Client: What surface of the target does this nanobody cover?

Consultant: A patch of helices and neighboring loops on dienelactone hydrolase from Negativicutes. All structures and binding effects here are computed, not measured, and may be mistaken.

Client: These are the sequences, each numbered sequentially rather than by an antibody scheme.

Target: MFEKKVALVILPEIYGINPFIETVKRKYQALGFHVFSPNLLLRSYFPYTEREEAYLFFQNHIGFGAYKDVDYLMEELQASYEKVIILGFSVGATLAWRCSGRGHVDGIVACYGSRIRDYLEVEPRCDSLLLFAEKDFFHVTEVQQAVFSKKRVKSMIFPAAHGFFDMYSESYDKEQANKGWQYIDEFIDGVIEA

Starting nanobody: AVQLQASGGGFVQPGGSLRLSCAASGFTFSNYVMGWFRQAPGKEREFVSYIDPNGDKAYYEDSVKGRFTISRDNSKNTVYLQMNSLRAEDTATYYCAARHKDFTTFALGRENYWGQGTQVTVSS

Backbone model:
Amino acid sequence: MFEKKVALVILPEIYGINPFIETVKRKYQALGFHVFSPNLLLRSYFPYTEREEAYLFFQNHIGFGAYKDVDYLMEELQASYEKVIILGFSVGATLAWRCSGRGHVDGIVACYGSRIRDYLEVEPRCDSLLLFAEKDFFHVTEVQQAVFSKKRVKSMIFPAAHGFFDMYSESYDKEQANKGWQYIDEFIDGVIEA
Amino acid sequence: AVQLQASGGGFVQPGGSLRLSCAASGFTFSNYVMGWFRQAPGKEREFVSYIDPNGDKAYYEDSVKGRFTISRDNSKNTVYLQMNSLRAEDTATYYCAARHKDFTTFALGRENYWGQGTQVTVSS
Repeated sequence: MFEKKVALVILPEIYGINPFIETVKRKYQALGFHVFSPNLLLRSYFPYTEREEAYLFFQNHIGFGAYKDVDYLMEELQASYEKVIILGFSVGATLAWRCSGRGHVDGIVACYGSRIRDYLEVEPRCDSLLLFAEKDFFHVTEVQQAVFSKKRVKSMIFPAAHGFFDMYSESYDKEQANKGWQYIDEFIDGVIEA
Repeated sequence: AVQLQASGGGFVQPGGSLRLSCAASGFTFSNYVMGWFRQAPGKEREFVSYIDPNGDKAYYEDSVKGRFTISRDNSKNTVYLQMNSLRAEDTATYYCAARHKDFTTFALGRENYWGQGTQVTVSS
């Protein structure tokens, strides 16, 4: 007898599939998820010292329209998996948010997706967890207020900087990251059980 | 049936030139962004260049800018990569790819297509 399977798609920051993303992938693989981490860059990841180059590359070659490409992947995964979930960081969080309104995802987790503020017209069709960083937060409180009234949305603001989950970043905050992972794990368990 | 048939690879000395061609069939060519990617042994496939559906704008990875030129001929359903001033580090299998204009990445998406590739070897 086979247990039904859960697919988790991890969407990276502007840097691509770096050691941080590989660590997140290994965490959920160890928990029994079938993990997909598409290399949207189609090149090697950028070092943190090349932030501007990475952002320009994202703008010029990927863009937030890439949610359509992720949506296609999620639709295909639904044929093989009982639950399909997106976990996104930074630009990947905004892509996850845009996918939440498409109906092909059972849940999303969006970590410090600052450009979610540009897509407030999205009405999620799945349970959605939005985790914001206070420092990244020109308008963070306003964005939280704007999504508060939306159905199936939970949001939190952490007293931390953008990238606080990333143990390889100078913004890393171990205490806040541990709290964040607890909320993510509880949320994902709830999506799986529904 | 969609086909992307890349050709024009081979052996060349450093400083030499090659012209790659990729003939497309099975889709409306003018609805697609066309691109070239390369993969050296032991490395990830990486972006080289792509060109908008009507040929107006071309984009280049930094290390090839000024040396490589992408072009397309929509009447022949063909995309080209002119490679000048070739270096040893340009040695790779070169792949042509097609991305429907409604999508934004070659990595994912409905109706994205990949060719089989052609080998380029730059050595003295």

Where does the binder sit?

Consultant: Its framework and CDR2 loop cover the target around Leu42 and His61, while its CDR3 loop lies along the helix carrying target Asp69 and Tyr72. Substitutions are made in the template, meaning the best binder so far.

Client: What do Phe103Asn and Arg110Leu do together?

Consultant: The design is predicted to bind more weakly. In the template, these CDR3 residues rest against target Asp69 and Tyr72, respectively. The variant cannot be placed reliably, so its contacts are unknown and neither substitution can be singled out.

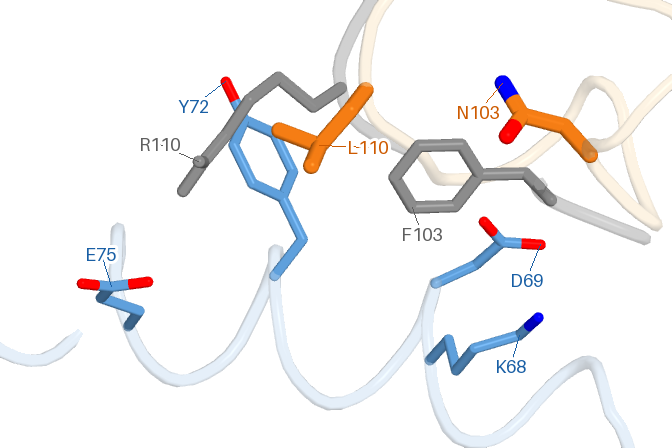
Phe103Asn and Arg110Leu, with old side chains in gray, new ones in orange, and target Lys68, Asp69, Tyr72 and Glu75 in blue. Throughout, dashed lines are the polar contacts of just the one model drawn; the discussion ignores those that don't recur across predictions.

Client: What about Phe103Glu, Thr104Arg, Phe106Tyr and Arg110Phe?

Consultant: Predicted binding is reduced, with no dependable structure. Binder Thr104 originally hydrogen-bonds to the backbone of target Ile62 and Ala66. Arginine may be too long there, and Glu103 may repel target Asp69.

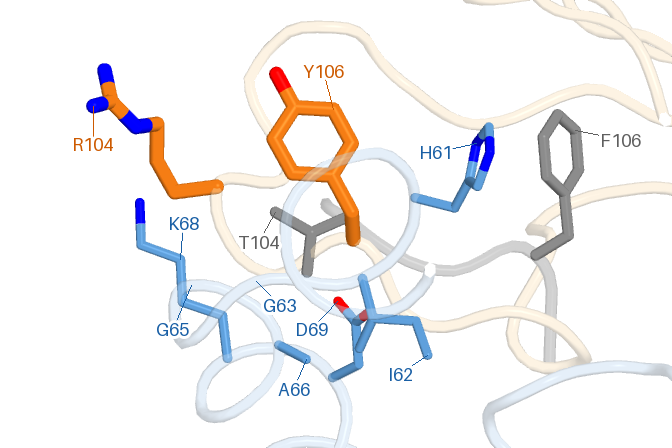
Thr104Arg and Phe106Tyr overlaid on the template's pose, with target Ile62, Ala66 and Asp69.

Client: And Asp102Ile alone?

Consultant: It is computed to be unfavorable. Asp102 in CDR3 only grazes target Lys68, and the variant's placement is uncertain, so contacts explain little. A charge attraction may be lost.

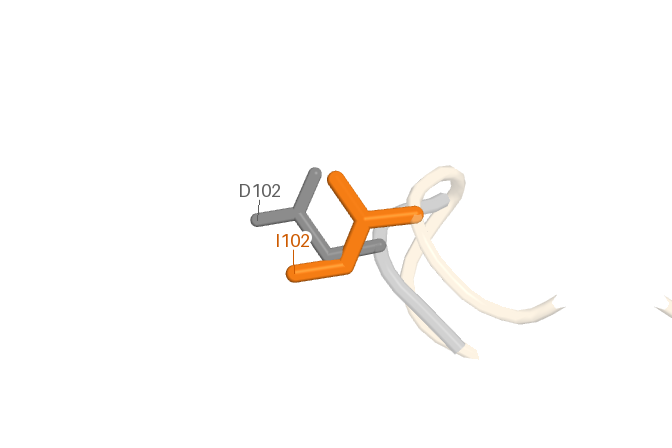
Asp102Ile overlaid on the template's pose, with no target residue near enough to draw.

Client: How does Ala107His fare?

Consultant: Predicted binding is weaker. This CDR3 alanine sits against target Leu42. No reliable arrangement emerges for histidine, whose larger, more polar ring may not fit beside that leucine.

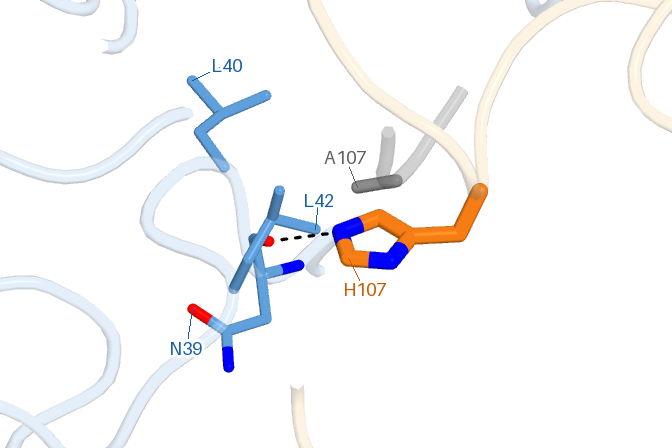
Ala107His with target Asn39, Leu40 and Leu42.

Client: Suppose Arg99Lys, Ala107Pro, Leu108Pro and Gly109Arg come together?

Consultant: That CDR3 combination is predicted to be harmful. Binder Leu108 nestles among target Pro38, Leu40, Asp69, Val70 and Leu73, a largely hydrophobic pocket. Prolines could underfill it or distort the loop, but the new contacts are unresolved.

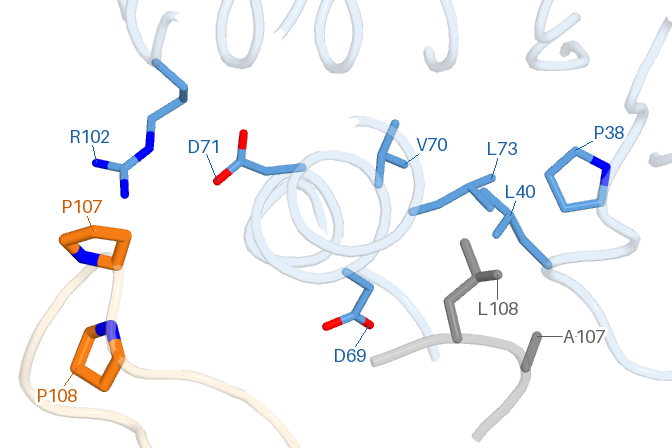
Ala107Pro and Leu108Pro overlaid on the template's pose, with target Pro38, Leu40, Val70 and Leu73.

Client: What happens with Gly109Trp?

Consultant: It is predicted to bind more weakly. The CDR3 glycine brushes target Asp69 and Tyr72. The variant has no trustworthy placement; perhaps space is short, or the loop needs glycine's flexibility.

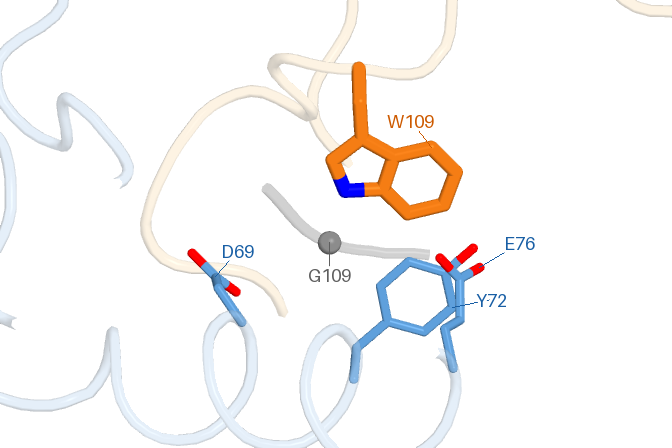
Gly109Trp overlaid on the template's pose, with target Asp69, Tyr72 and Glu76.

Client: And Tyr59Thr, in CDR2?

Consultant: Predicted binding is reduced. The tyrosine lies against target His61. Threonine probably cannot replace that broad ring surface, though its own position is uncertain.

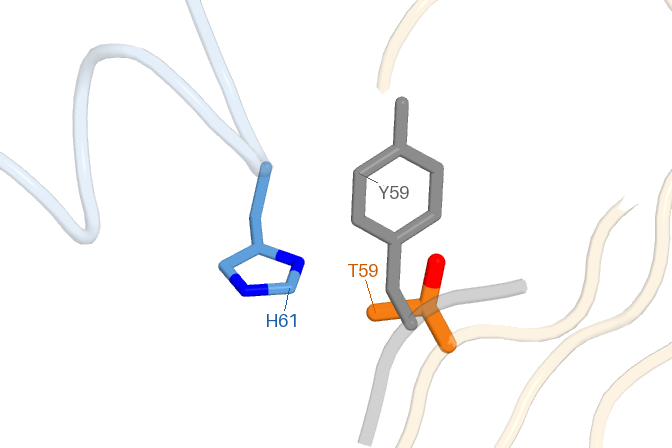
Tyr59Thr with target His61.

Client: What of Ser30Asp, Thr104Ile, Phe106Trp and Ala107Pro?

Consultant: The set is computed to be unfavorable and yields no clear binding geometry. Ser30, in CDR1, has no steady target contact to lose. Isoleucine lacks the hydroxyl that binder Thr104 offers the target backbone, but the tryptophan or proline could also be responsible.

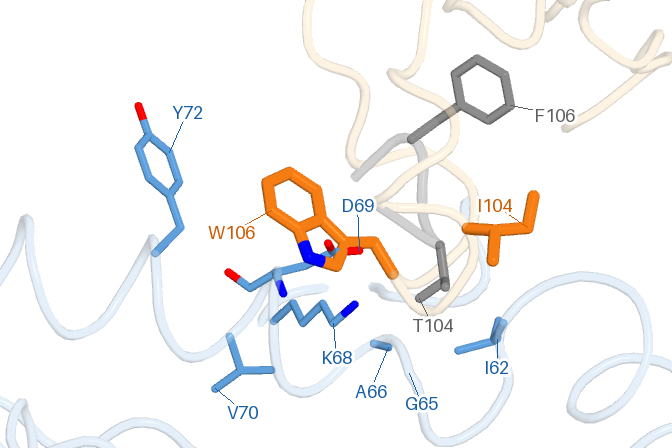
Thr104Ile and Phe106Trp overlaid on the template's pose, with target Ile62, Ala66 and Asp69.

Client: How about Asn31Asp with Thr104Pro?

Consultant: Predicted binding is weaker, so the starting design remains the template. Asn31, in CDR1, makes no consistent contact. Proline at 104 removes both the hydroxyl and the backbone NH, plausibly costing the backbone hydrogen bond to target Asp69, although no reliable structure confirms this.

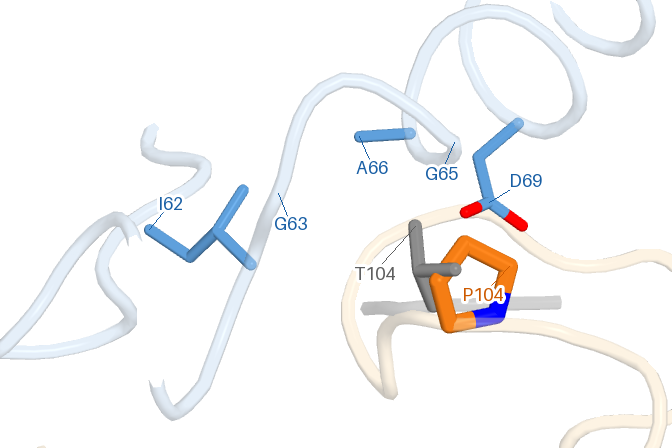
Thr104Pro with target Ile62, Gly65, Ala66 and Asp69.

Client: What does Leu108Asp do?

Consultant: It is predicted to be harmful. The new contacts are unclear, but aspartate would bring a negative charge into leucine's hydrophobic pocket, next to target Asp69. Both burial and repulsion are likely costs.

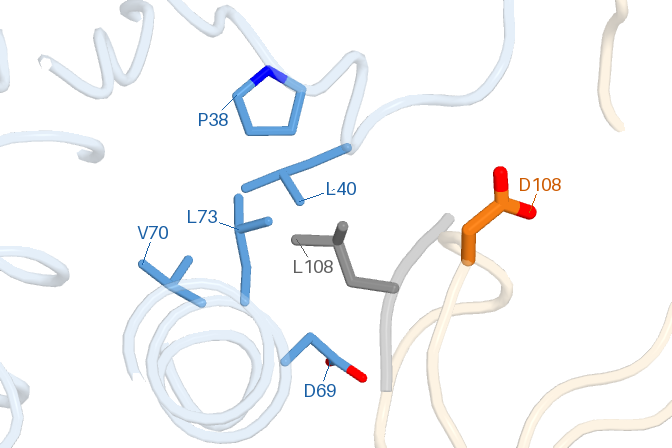
Leu108Asp with target Pro38, Leu40, Asp69, Val70 and Leu73.

Client: And Phe103Tyr?

Consultant: This design is predicted to bind more tightly and becomes the template. Both rings lean on target Asp69, so the contacts do not explain the gain. The added hydroxyl may suit these polar surroundings.

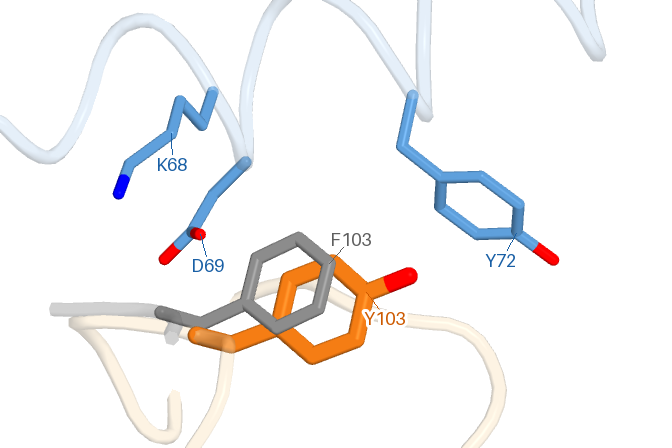
Phe103Tyr with target Lys68, Asp69 and Tyr72.

Client: What about Tyr59Thr with Phe106Met?

Consultant: Predicted binding is far weaker, and the binder's placement is doubtful. The ring against target His61 is removed again, while binder Phe106 only skims target Leu42 in the template. Tyr59Thr probably contributes, given its earlier result, but methionine's share is unknown.

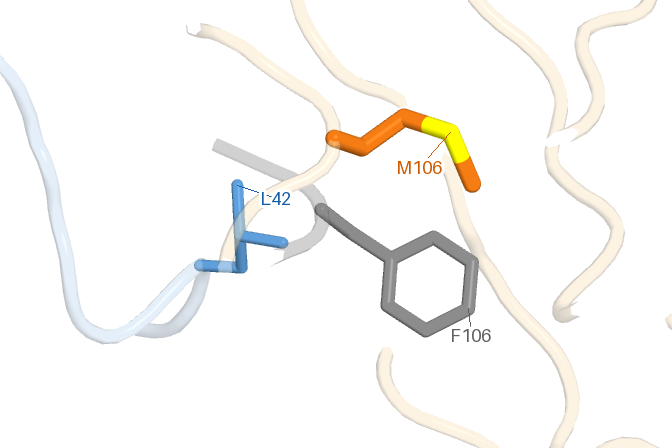
Phe106Met with target Leu42.

Client: How do Thr104Asn and Arg110His fare?

Consultant: Predicted binding is greatly improved, and both join Tyr103 in the template. Just before this change, the Thr104 side chain hydrogen-bonds to target Asp69 and the backbone of Ala66. Asparagine instead bonds to the backbone of target Ile62, lies against Gly65 and Ala66, and keeps its own backbone bond to Asp69. His110, like the arginine it replaces, touches and hydrogen-bonds to target Tyr72. The amide may fit the target backbone better, but neither substitution is tested alone.

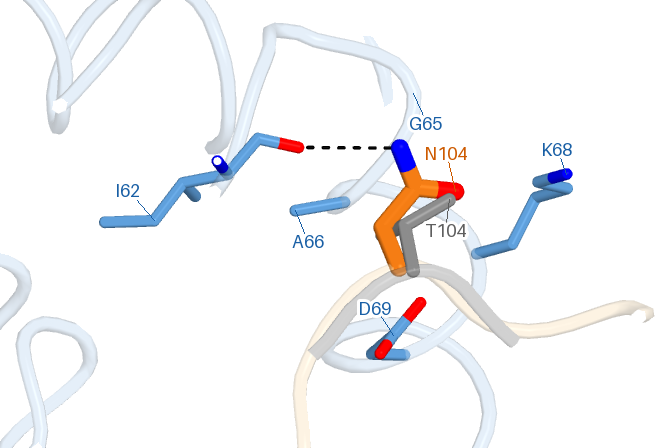
Thr104Asn with target Ile62, Gly65, Ala66 and Asp69.

Client: And Tyr50Asn with Gly109Trp?

Consultant: The pair is computed to be strongly unfavorable. Tyr50, in CDR2, rests on target His61 and hydrogen-bonds to it and to the backbone of Asn60. Asparagine may not reach that far, and Gly109Trp is already predicted to be harmful alone. The variant's contacts remain undetermined.

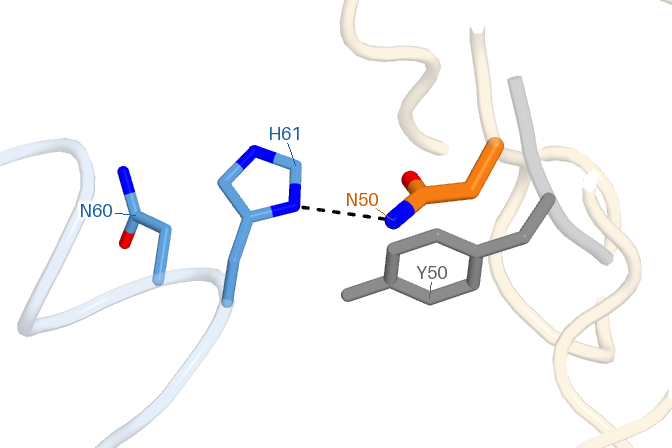
Tyr50Asn with target Asn60 and His61.

Client: What about His100Asp, Leu108Ile, His110Arg and Asn112Leu?

Consultant: Predicted binding is stronger, and all four CDR3 substitutions are kept. Ile108 occupies the same pocket and reaches target Leu73, which leucine touches in the starting design but not in the template. The restored Arg110 stays against target Tyr72, trading histidine's hydrogen bond there for a salt bridge with target Glu75. Binder positions 100 and 112 make no steady contact before or after. The pocket fit and charge pairing are plausible causes, but neither is isolated.

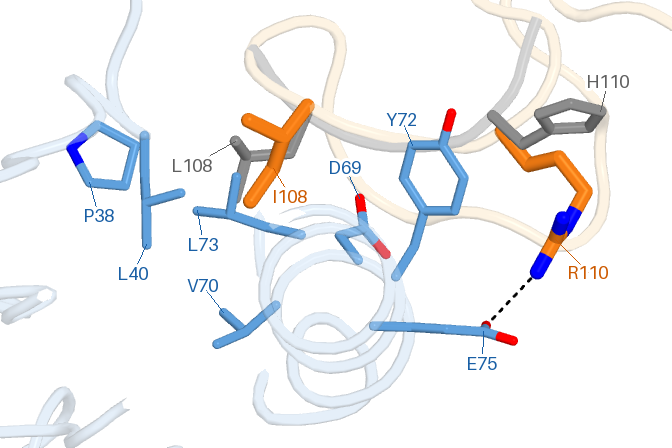
Leu108Ile and His110Arg with target Pro38, Leu40, Val70, Tyr72, Leu73 and Glu75.

Client: Which design is best overall?

Consultant: That one, which is predicted to bind far more tightly than the start. It carries His100Asp, Phe103Tyr, Thr104Asn, Leu108Ile and Asn112Leu.

Its sequence is: AVQLQASGGGFVQPGGSLRLSCAASGFTFSNYVMGWFRQAPGKEREFVSYIDPNGDKAYYEDSVKGRFTISRDNSKNTVYLQMNSLRAEDTATYYCAARDKDYNTFAIGRELYWGQGTQVTVSS

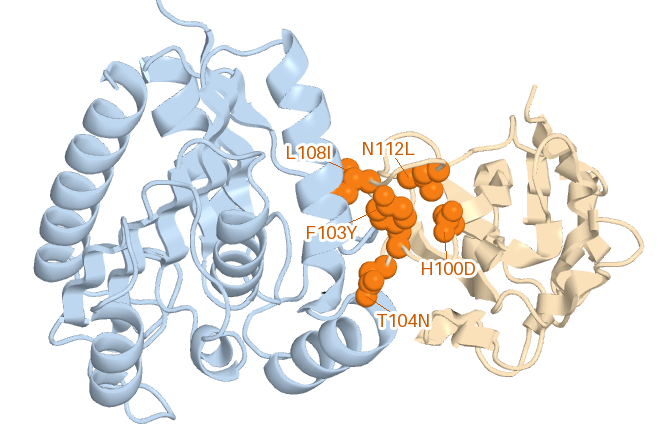
The final complex, with the target in pale blue, the binder in pale orange and side chains that differ from the start as orange spheres.

Client: So what does this target want from a binder?

Consultant: The predictions favor a CDR3 with tyrosine at 103 against target Lys68 and Asp69, a compact hydrogen-bond donor at 104 facing the target backbone, and a branched hydrophobic residue at 108 in the pocket. The backbone at binder positions 104 and 105 holds target Asp69, and Arg110 pairs with target Glu75, although histidine also appears compatible there. Elsewhere, the modelled interface rests on binder aromatics: Tyr50 and Tyr59 at target His61, and the unchanged framework Phe37 and Phe47 at target Leu42.

The predictions argue against negative charge at binder position 108, bulk at 107 or 109, isoleucine at 102 and smaller replacements for the CDR2 tyrosines. Prolines in CDR3 also look unfavorable, though they appear only alongside other substitutions.